Q: What are the starting sequences, and how does the binder sit?

Target, a DUF615 domain-containing protein from unclassified Burkholderiales: MHFPDEKPSKTQRKREMHELQALGESLVALDDEELDRLPIDERLADAVREARGTRSHEGRRRQLQFIGRLMRAVDADALRAALAEIRR

Starting design, a 90-residue minibinder: ASLASRLRKASLLAEAEAKAISFMDAVRAAKKSGKKALKLARQLLNLVFQAMDVLEASEDPDDDDFKKYKEYEKQIEELQKKYDKVIKSN

Here is the predicted structure of the unmutated complex.
């Protein structure tokens, strides 16, 4: 009898979240044309644009954290592939 | 007890995330409505982020952490009423 009961350890989950956070933060350097080509939804794109315009250290930190939370719903492999295409 | 506080944290963070998304929509809309509306929408967004910081600071929030979060909830409710008035008067 087998039930699916294996899940990532707490350490593995934190590592995955850090990788998603870094990927999301990399979007802040993109302009609007580049963002429009990515497989991301409107809310993530809005959060990236707001972070670009946020000058205070604390406000930017919080905006980047929010982007990281939104990245949980993103297909990270598709996003990385799209980012690679933009760099060509 | 530890499980109960973690479940409460998760539930409140989910609610706060939904508010943050709503306030991001408000920021986008307020760019078309005027500077007063935009300032208030950004203040709402910053308040919900601060509320989330309170819960995220600890794996197991204590009663003081939840009280601080509730204080932010009240500030958000009051500011949202002010925002709604500005949007309606525009």
């Amino acid at each position: 009898m087998h039930f699916p009961d294996e899940k990532p350890s707490k350490t593995q989950r934190k590592r995955e979240m850090h990788e998603l956070q870094a990927l999301g933060e990399s979007l802040v350097a993109l302009d609007d044309e580049e963002l429009d080509r990515l497989p991301i939804d409107e809310r993530l794109a809005d959060a990236v644009r707001e972070a670009r315009g946020t000058r205070s250290h604390e406000g930017r930190r919080r905006q980047l954290q929010f982007i990281g939370r939104l990245m949980r719903a993103v297909d990270a492999d598709a996003l990385r592939a799209a980012l690679a295409e933009i760099r060509r | 007890a530890s499980l109960a506080s973690r479940l409460r944290k998760a539930s409140l963070l989910a609610e706060a995330e939904a508010k943050a998304i709503s306030f991001m929509d408000a920021v986008r809309a307020a760019k078309k409505s005027g500077k007063k509306a935009l300032k208030l929408a950004r203040q709402l967004l910053n308040l919900v982020f601060q509320a989330m910081d309170v819960l995220e600071a600890s794996e197991d929030p204590d009663d003081d952490d939840f009280k601080k979060y509730k204080e932010y909830e009240k500030q958000i409710e009051e500011l949202q009423k002010k925002y709604d008035k500005v949007i309606k008067s525009n």

A: The binder lays its first two helices against a helical patch of the target. Binder A20, I21, M24 and F49 pack around target F66. Binder R28 and R42 form salt bridges with target D46 and E50, while binder D53 and E56 pair with target arginines. All structures and binding outcomes here are computed from models, not measured.

Q: What happens with A20→G and K31→T in binder helix 1, plus R42→Q in helix 2?

A: Computed binding goes down sharply, and no reliable pose emerges. A20 packed on target F66, while R42 paired with target E50 and K31 grazed it. Losing a methyl group and positive charge could both matter.

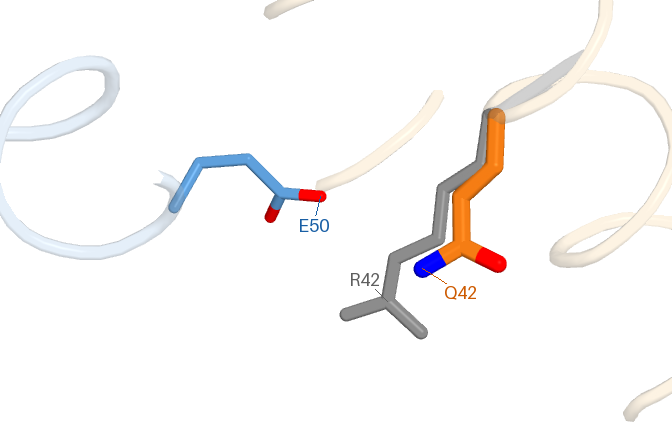
R42→Q near target E50, overlaid on the parent's pose, with the old side chain gray, the new one orange and target residues blue. In every panel, a dashed line is a polar contact in that particular model; some don't hold up in repeat predictions, and the text doesn't count them.

Q: And A4→K in helix 1 with F49→D in helix 2?

A: This design comes out far behind in the prediction, with its placement uncertain. A4 had no lasting target contact, but F49 lay against target R62, Q63 and F66. Aspartate probably cannot replace that broad nonpolar surface, even near an arginine.

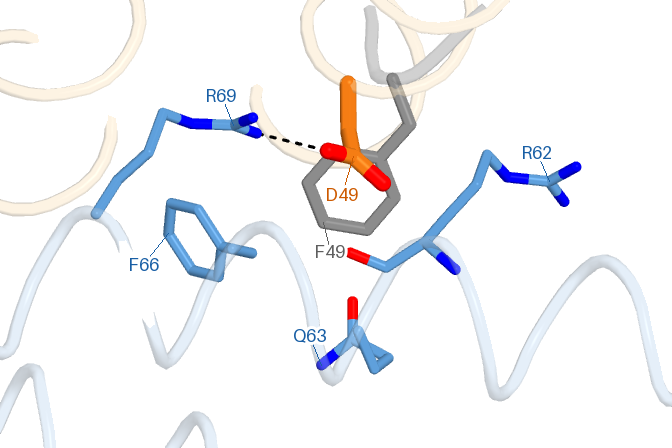
F49→D with target R62, Q63, F66 and R69.

Q: What about R28→F in helix 1, with F49→L and D53→T in helix 2?

A: They are expected to reduce affinity, and the model cannot settle on a pose. The substitutions remove R28's salt bridge to target D46, D53's bridges to target R61 and R62, and the ring at 49. Their separate costs are unknown.

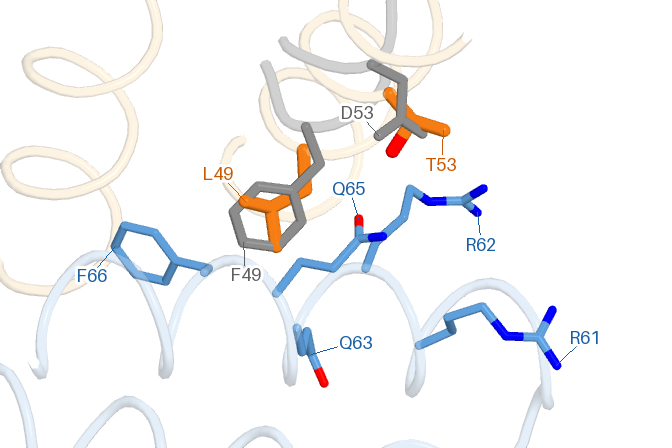
F49→L and D53→T with target R61, R62, Q63, Q65 and F66.

Q: How do I21→E and D25→K in helix 1 fare with D53→N?

A: Predicted binding falls steeply, leaving no dependable complex. Lysine might relieve D25's repulsion with target D46, but glutamate puts charge where I21 packed on target R43 and L70, and asparagine lacks D53's attraction to the arginines.

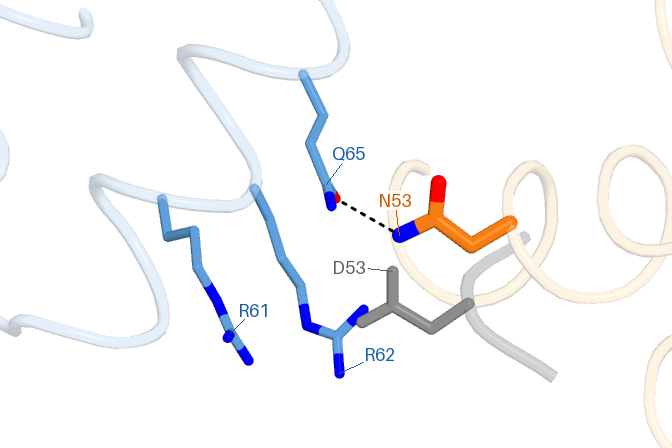
D53→N with target R61, R62 and Q65.

Q: What do I21→P and R42→M do?

A: A large loss of affinity is predicted, with no clear docking arrangement. Proline may distort helix 1 where it meets target R43 and L70, and methionine cannot keep R42's salt bridge to target E50.

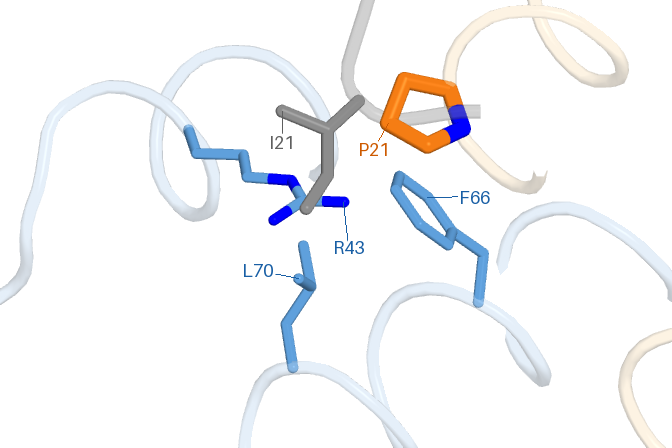
I21→P with target R43, F66 and L70.

Q: And A20→E with D53→Q?

A: The design lands far behind the parent sequence in the prediction, without a trustworthy pose. Glutamate may be too large and polar for A20's spot against target F66, while glutamine gives up the charge that paired with target R61 and R62.

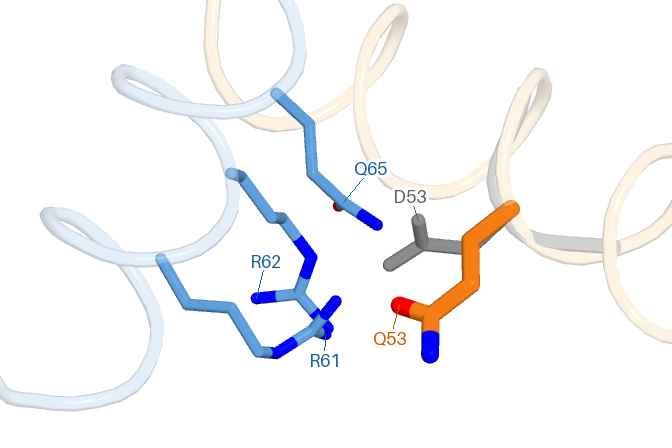
D53→Q near target R61, R62 and Q65, overlaid on the parent's pose.

Q: What about E17→Y and R28→G, both in helix 1?

A: Computed binding drops heavily, and the binder's position is unresolved. E17 only brushed target F66, R69 and L70, so tyrosine may crowd them. Glycine removes R28's packing and salt bridge with target D46 and could loosen the helix.

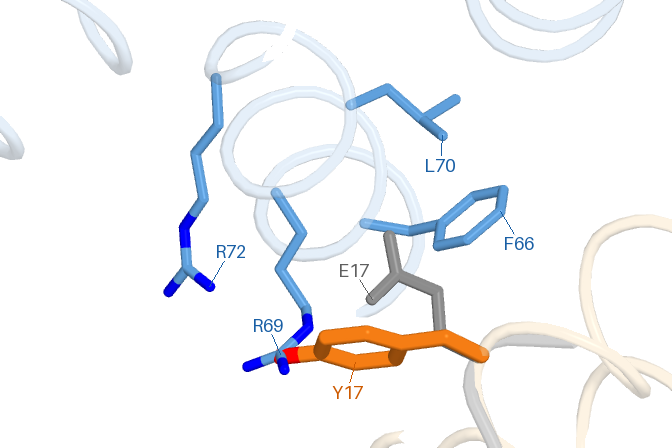
E17→Y near target F66, R69, L70 and R72, overlaid on the parent's pose.

Q: How does I21→D with D25→A turn out?

A: The pair is expected to reduce affinity. D21 gains a salt bridge to target R43, and A25 ends the repulsion with target D46, but I21's packing on target R43 and L70 disappears. That packing seems worth more than the improved charge pairing.

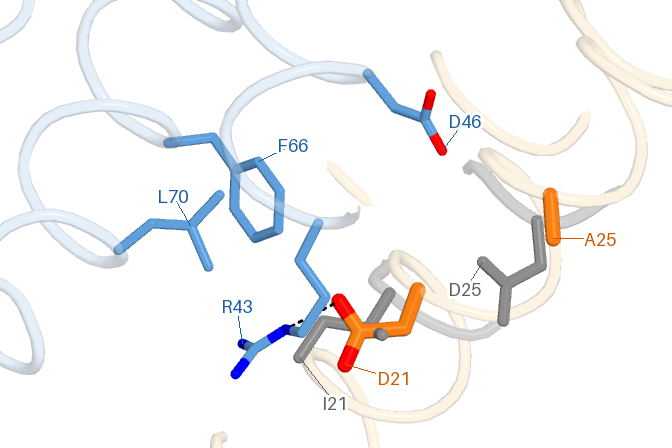
I21→D and D25→A with target R43, D46, F66 and L70.

Q: And V27→R with R28→K, neighbours in helix 1?

A: Computed binding goes far down, and no convincing pose is found. V27 skimmed target E50, and R28 paired with target D46. Positive side chains look suitable for both, so the contacts do not explain this result.

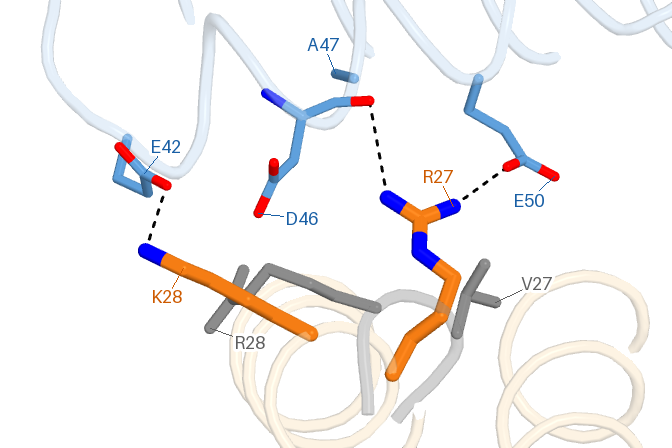
V27→R and R28→K with target E42, D46, A47 and E50.

Q: What follows from R6→D, E17→A and V27→H in helix 1?

A: Predicted affinity is much lower, with the docking in doubt. Aspartate should remove R6's repulsion with target K10, and E17 and V27 touched the target only lightly. Those contacts offer no clear cause.

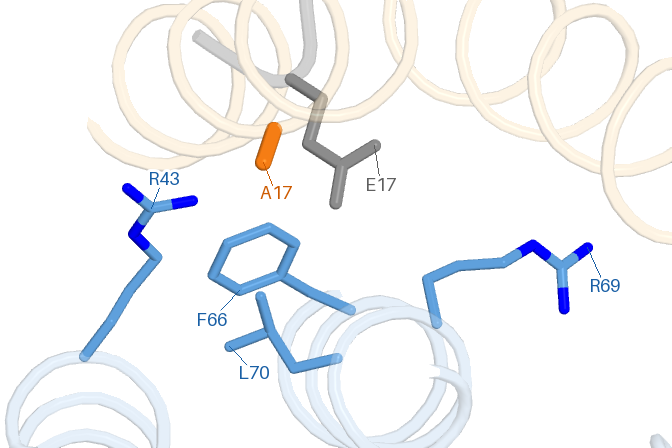
E17→A with target R43, F66, R69 and L70.

Q: What about M24→F and V27→F in helix 1, with K85→E in helix 3?

A: This design comes out far ahead in the prediction and becomes the parent sequence. F24 keeps methionine's packing on target D46, A47 and F66 and adds R43. F27 rests on target E50, which valine hardly reached, while position 85 stays clear of the target. Binder R28 now also packs on target R43 despite their like charges, and F49 loses target Q63. The rings plausibly fill the interface better, though no substitution is tested alone.

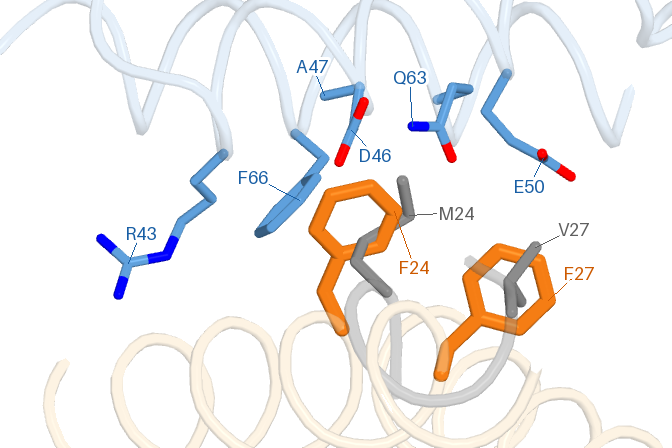
M24→F and V27→F with target R43, D46, A47, E50, Q63 and F66.

Q: From that parent, what do A20→M and F49→K do?

A: They are expected to reduce affinity greatly, and the pose becomes unreliable. Both positions packed on target F66. Methionine may overfill alanine's space, while lysine replaces a ring with positive charge beside target R62.

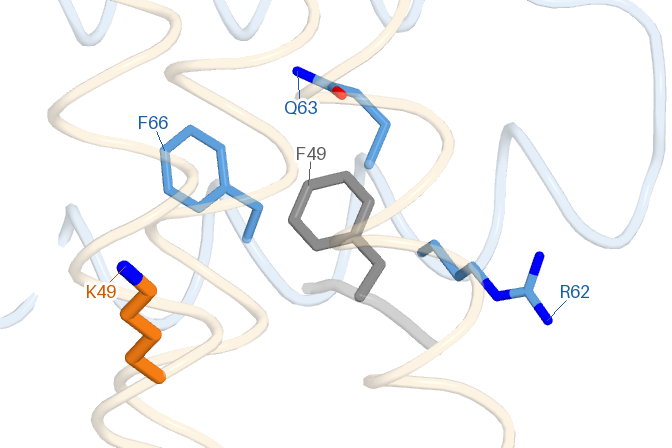
F49→K near target R62, Q63 and F66, overlaid on the parent's pose.

Q: And L7→I and R28→M in helix 1, with R42→K?

A: Computed binding goes down. Position 7 stays off the target. M28 packs on target D46 and E50 but loses arginine's D46 salt bridge and R43 contact. K42 fails to hold target E50, and binder E17 stops packing on target R69. The lost bridges are a likely cause.

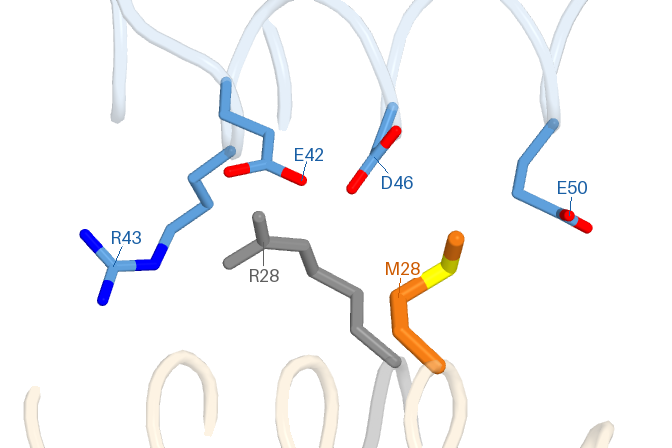
R28→M with target E42, R43, D46 and E50.

Q: How about F24→Y with F49→I?

A: The prediction puts this design far behind. Y24 hydrogen-bonds to target D46 and the backbone of A47, but no longer packs on D46. I49 keeps target F66 and loses R62. Binder E17 also loses target R69 and R72, and I21 loses target F66. The hydrogen bonds apparently cannot offset the thinner packing.

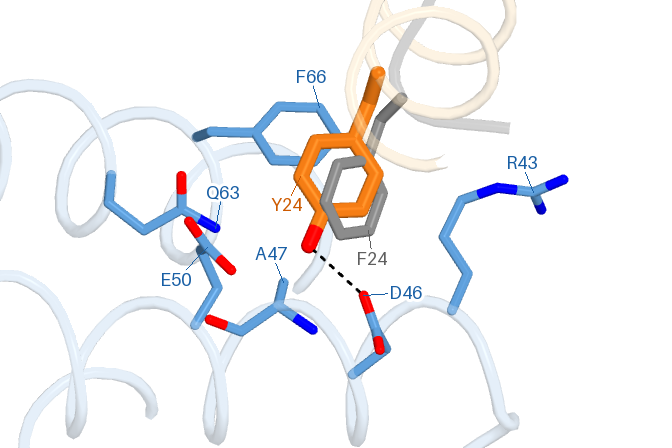
F24→Y with target R43, D46, A47, E50, Q63 and F66.

Q: What happens with E56→N in helix 2 and S58→I in the following loop?

A: They are expected to enhance affinity, and both carry forward into the parent sequence. Neither new residue touches the target steadily. E56's salt bridge to target R69 goes, as do binder M52's packing on R69 and binder E59's bridge to target K10. These contacts appear dispensable, but their loss does not explain the gain.

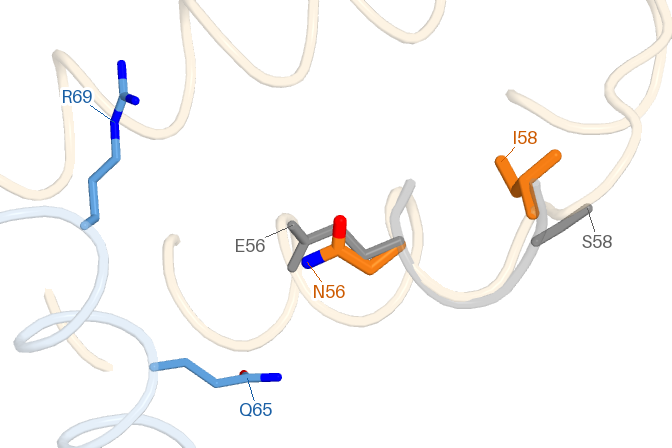
E56→N and S58→I with target Q65 and R69.

Q: And L13→I in helix 1 with L45→M in helix 2?

A: The design comes out behind in the prediction. Neither position has a persistent target contact before or after, so any explanation, such as altered packing within the binder, is a guess.

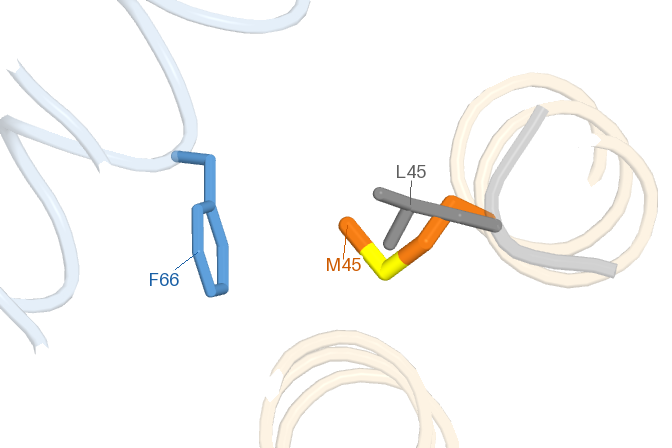
L45→M with target F66.

Q: What about D25→S, R42→L and F49→Y?

A: Computed binding goes down a long way, with no secure pose. In this parent, D25 bridges to target R43 and R42 to target E50, and neither replacement is charged. Tyrosine also adds a hydroxyl where F49 packed on target R62 and F66, which may be awkward to bury.

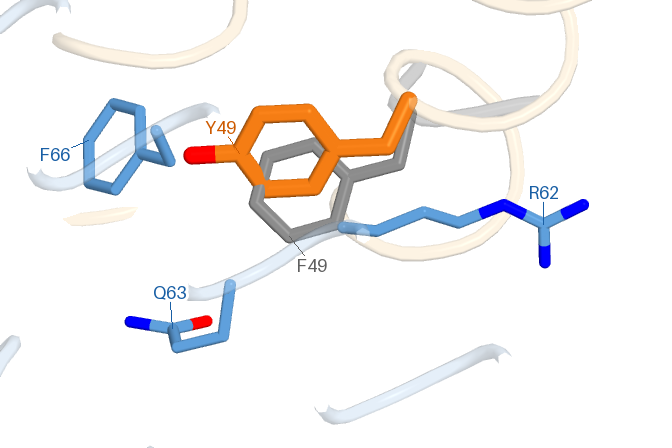
F49→Y near target R62, Q63 and F66, overlaid on the parent's pose.

Q: And E17→A, A20→I and I21→W together?

A: Modelled affinity falls substantially, and the binder has no well-defined placement. Alanine removes E17's packing and salt bridge with target R69. The larger residues at 20 and 21 may crowd target F66, which both positions already touched.

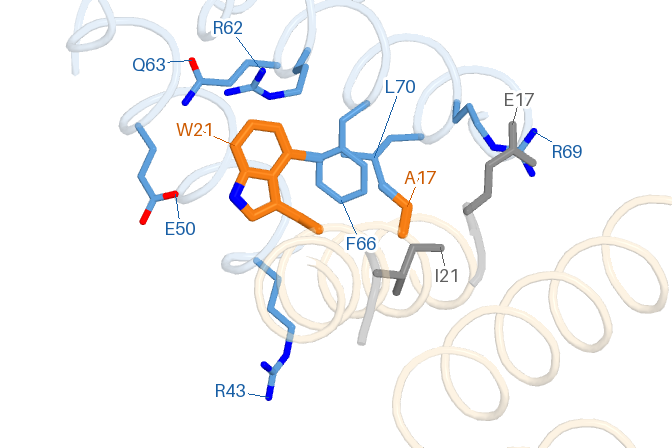
I21→W and E17→A with target R43, E50, R62, Q63, F66, R69 and L70.

Q: Which design is best overall?

A: The one carrying M24→F, V27→F, E56→N, S58→I and K85→E. It comes out far ahead of the start in the prediction, with a confidently modelled interface.

Final sequence: ASLASRLRKASLLAEAEAKAISFFDAFRAAKKSGKKALKLARQLLNLVFQAMDVLNAIEDPDDDDFKKYKEYEKQIEELQKKYDEVIKSN

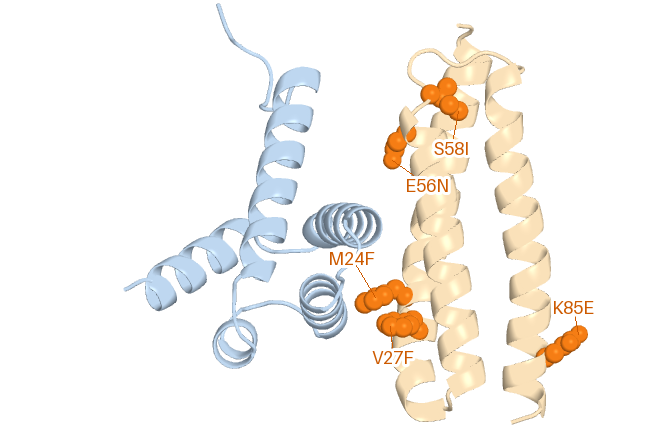
The final complex, with the target pale blue, the binder pale orange and side chains that differ from the start as orange spheres.

Q: So what does this target want from a binder?

A: The predictions favor close nonpolar packing around target F66, from a small A20, a branched I21 and aromatic F24 and F49, with F27 lying over target E50.

Around that centre they favor complementary charges. Binder R28 meets target D46, and binder K31 and R42 meet target E50. Binder E17 pairs with target R69, D25 with target R43, and D53 with target R61 and R62, despite target E58 nearby. Binder position 56 needs no acid, as the best design has asparagine there.

The predictions argue against charge or proline in the nonpolar centre, resizing position 20, replacing F49, or removing the charges at 28, 42 and 53. A new salt bridge or hydrogen bond seems a poor trade for lost packing. Because every design changes several residues, these preferences are inferences from combinations.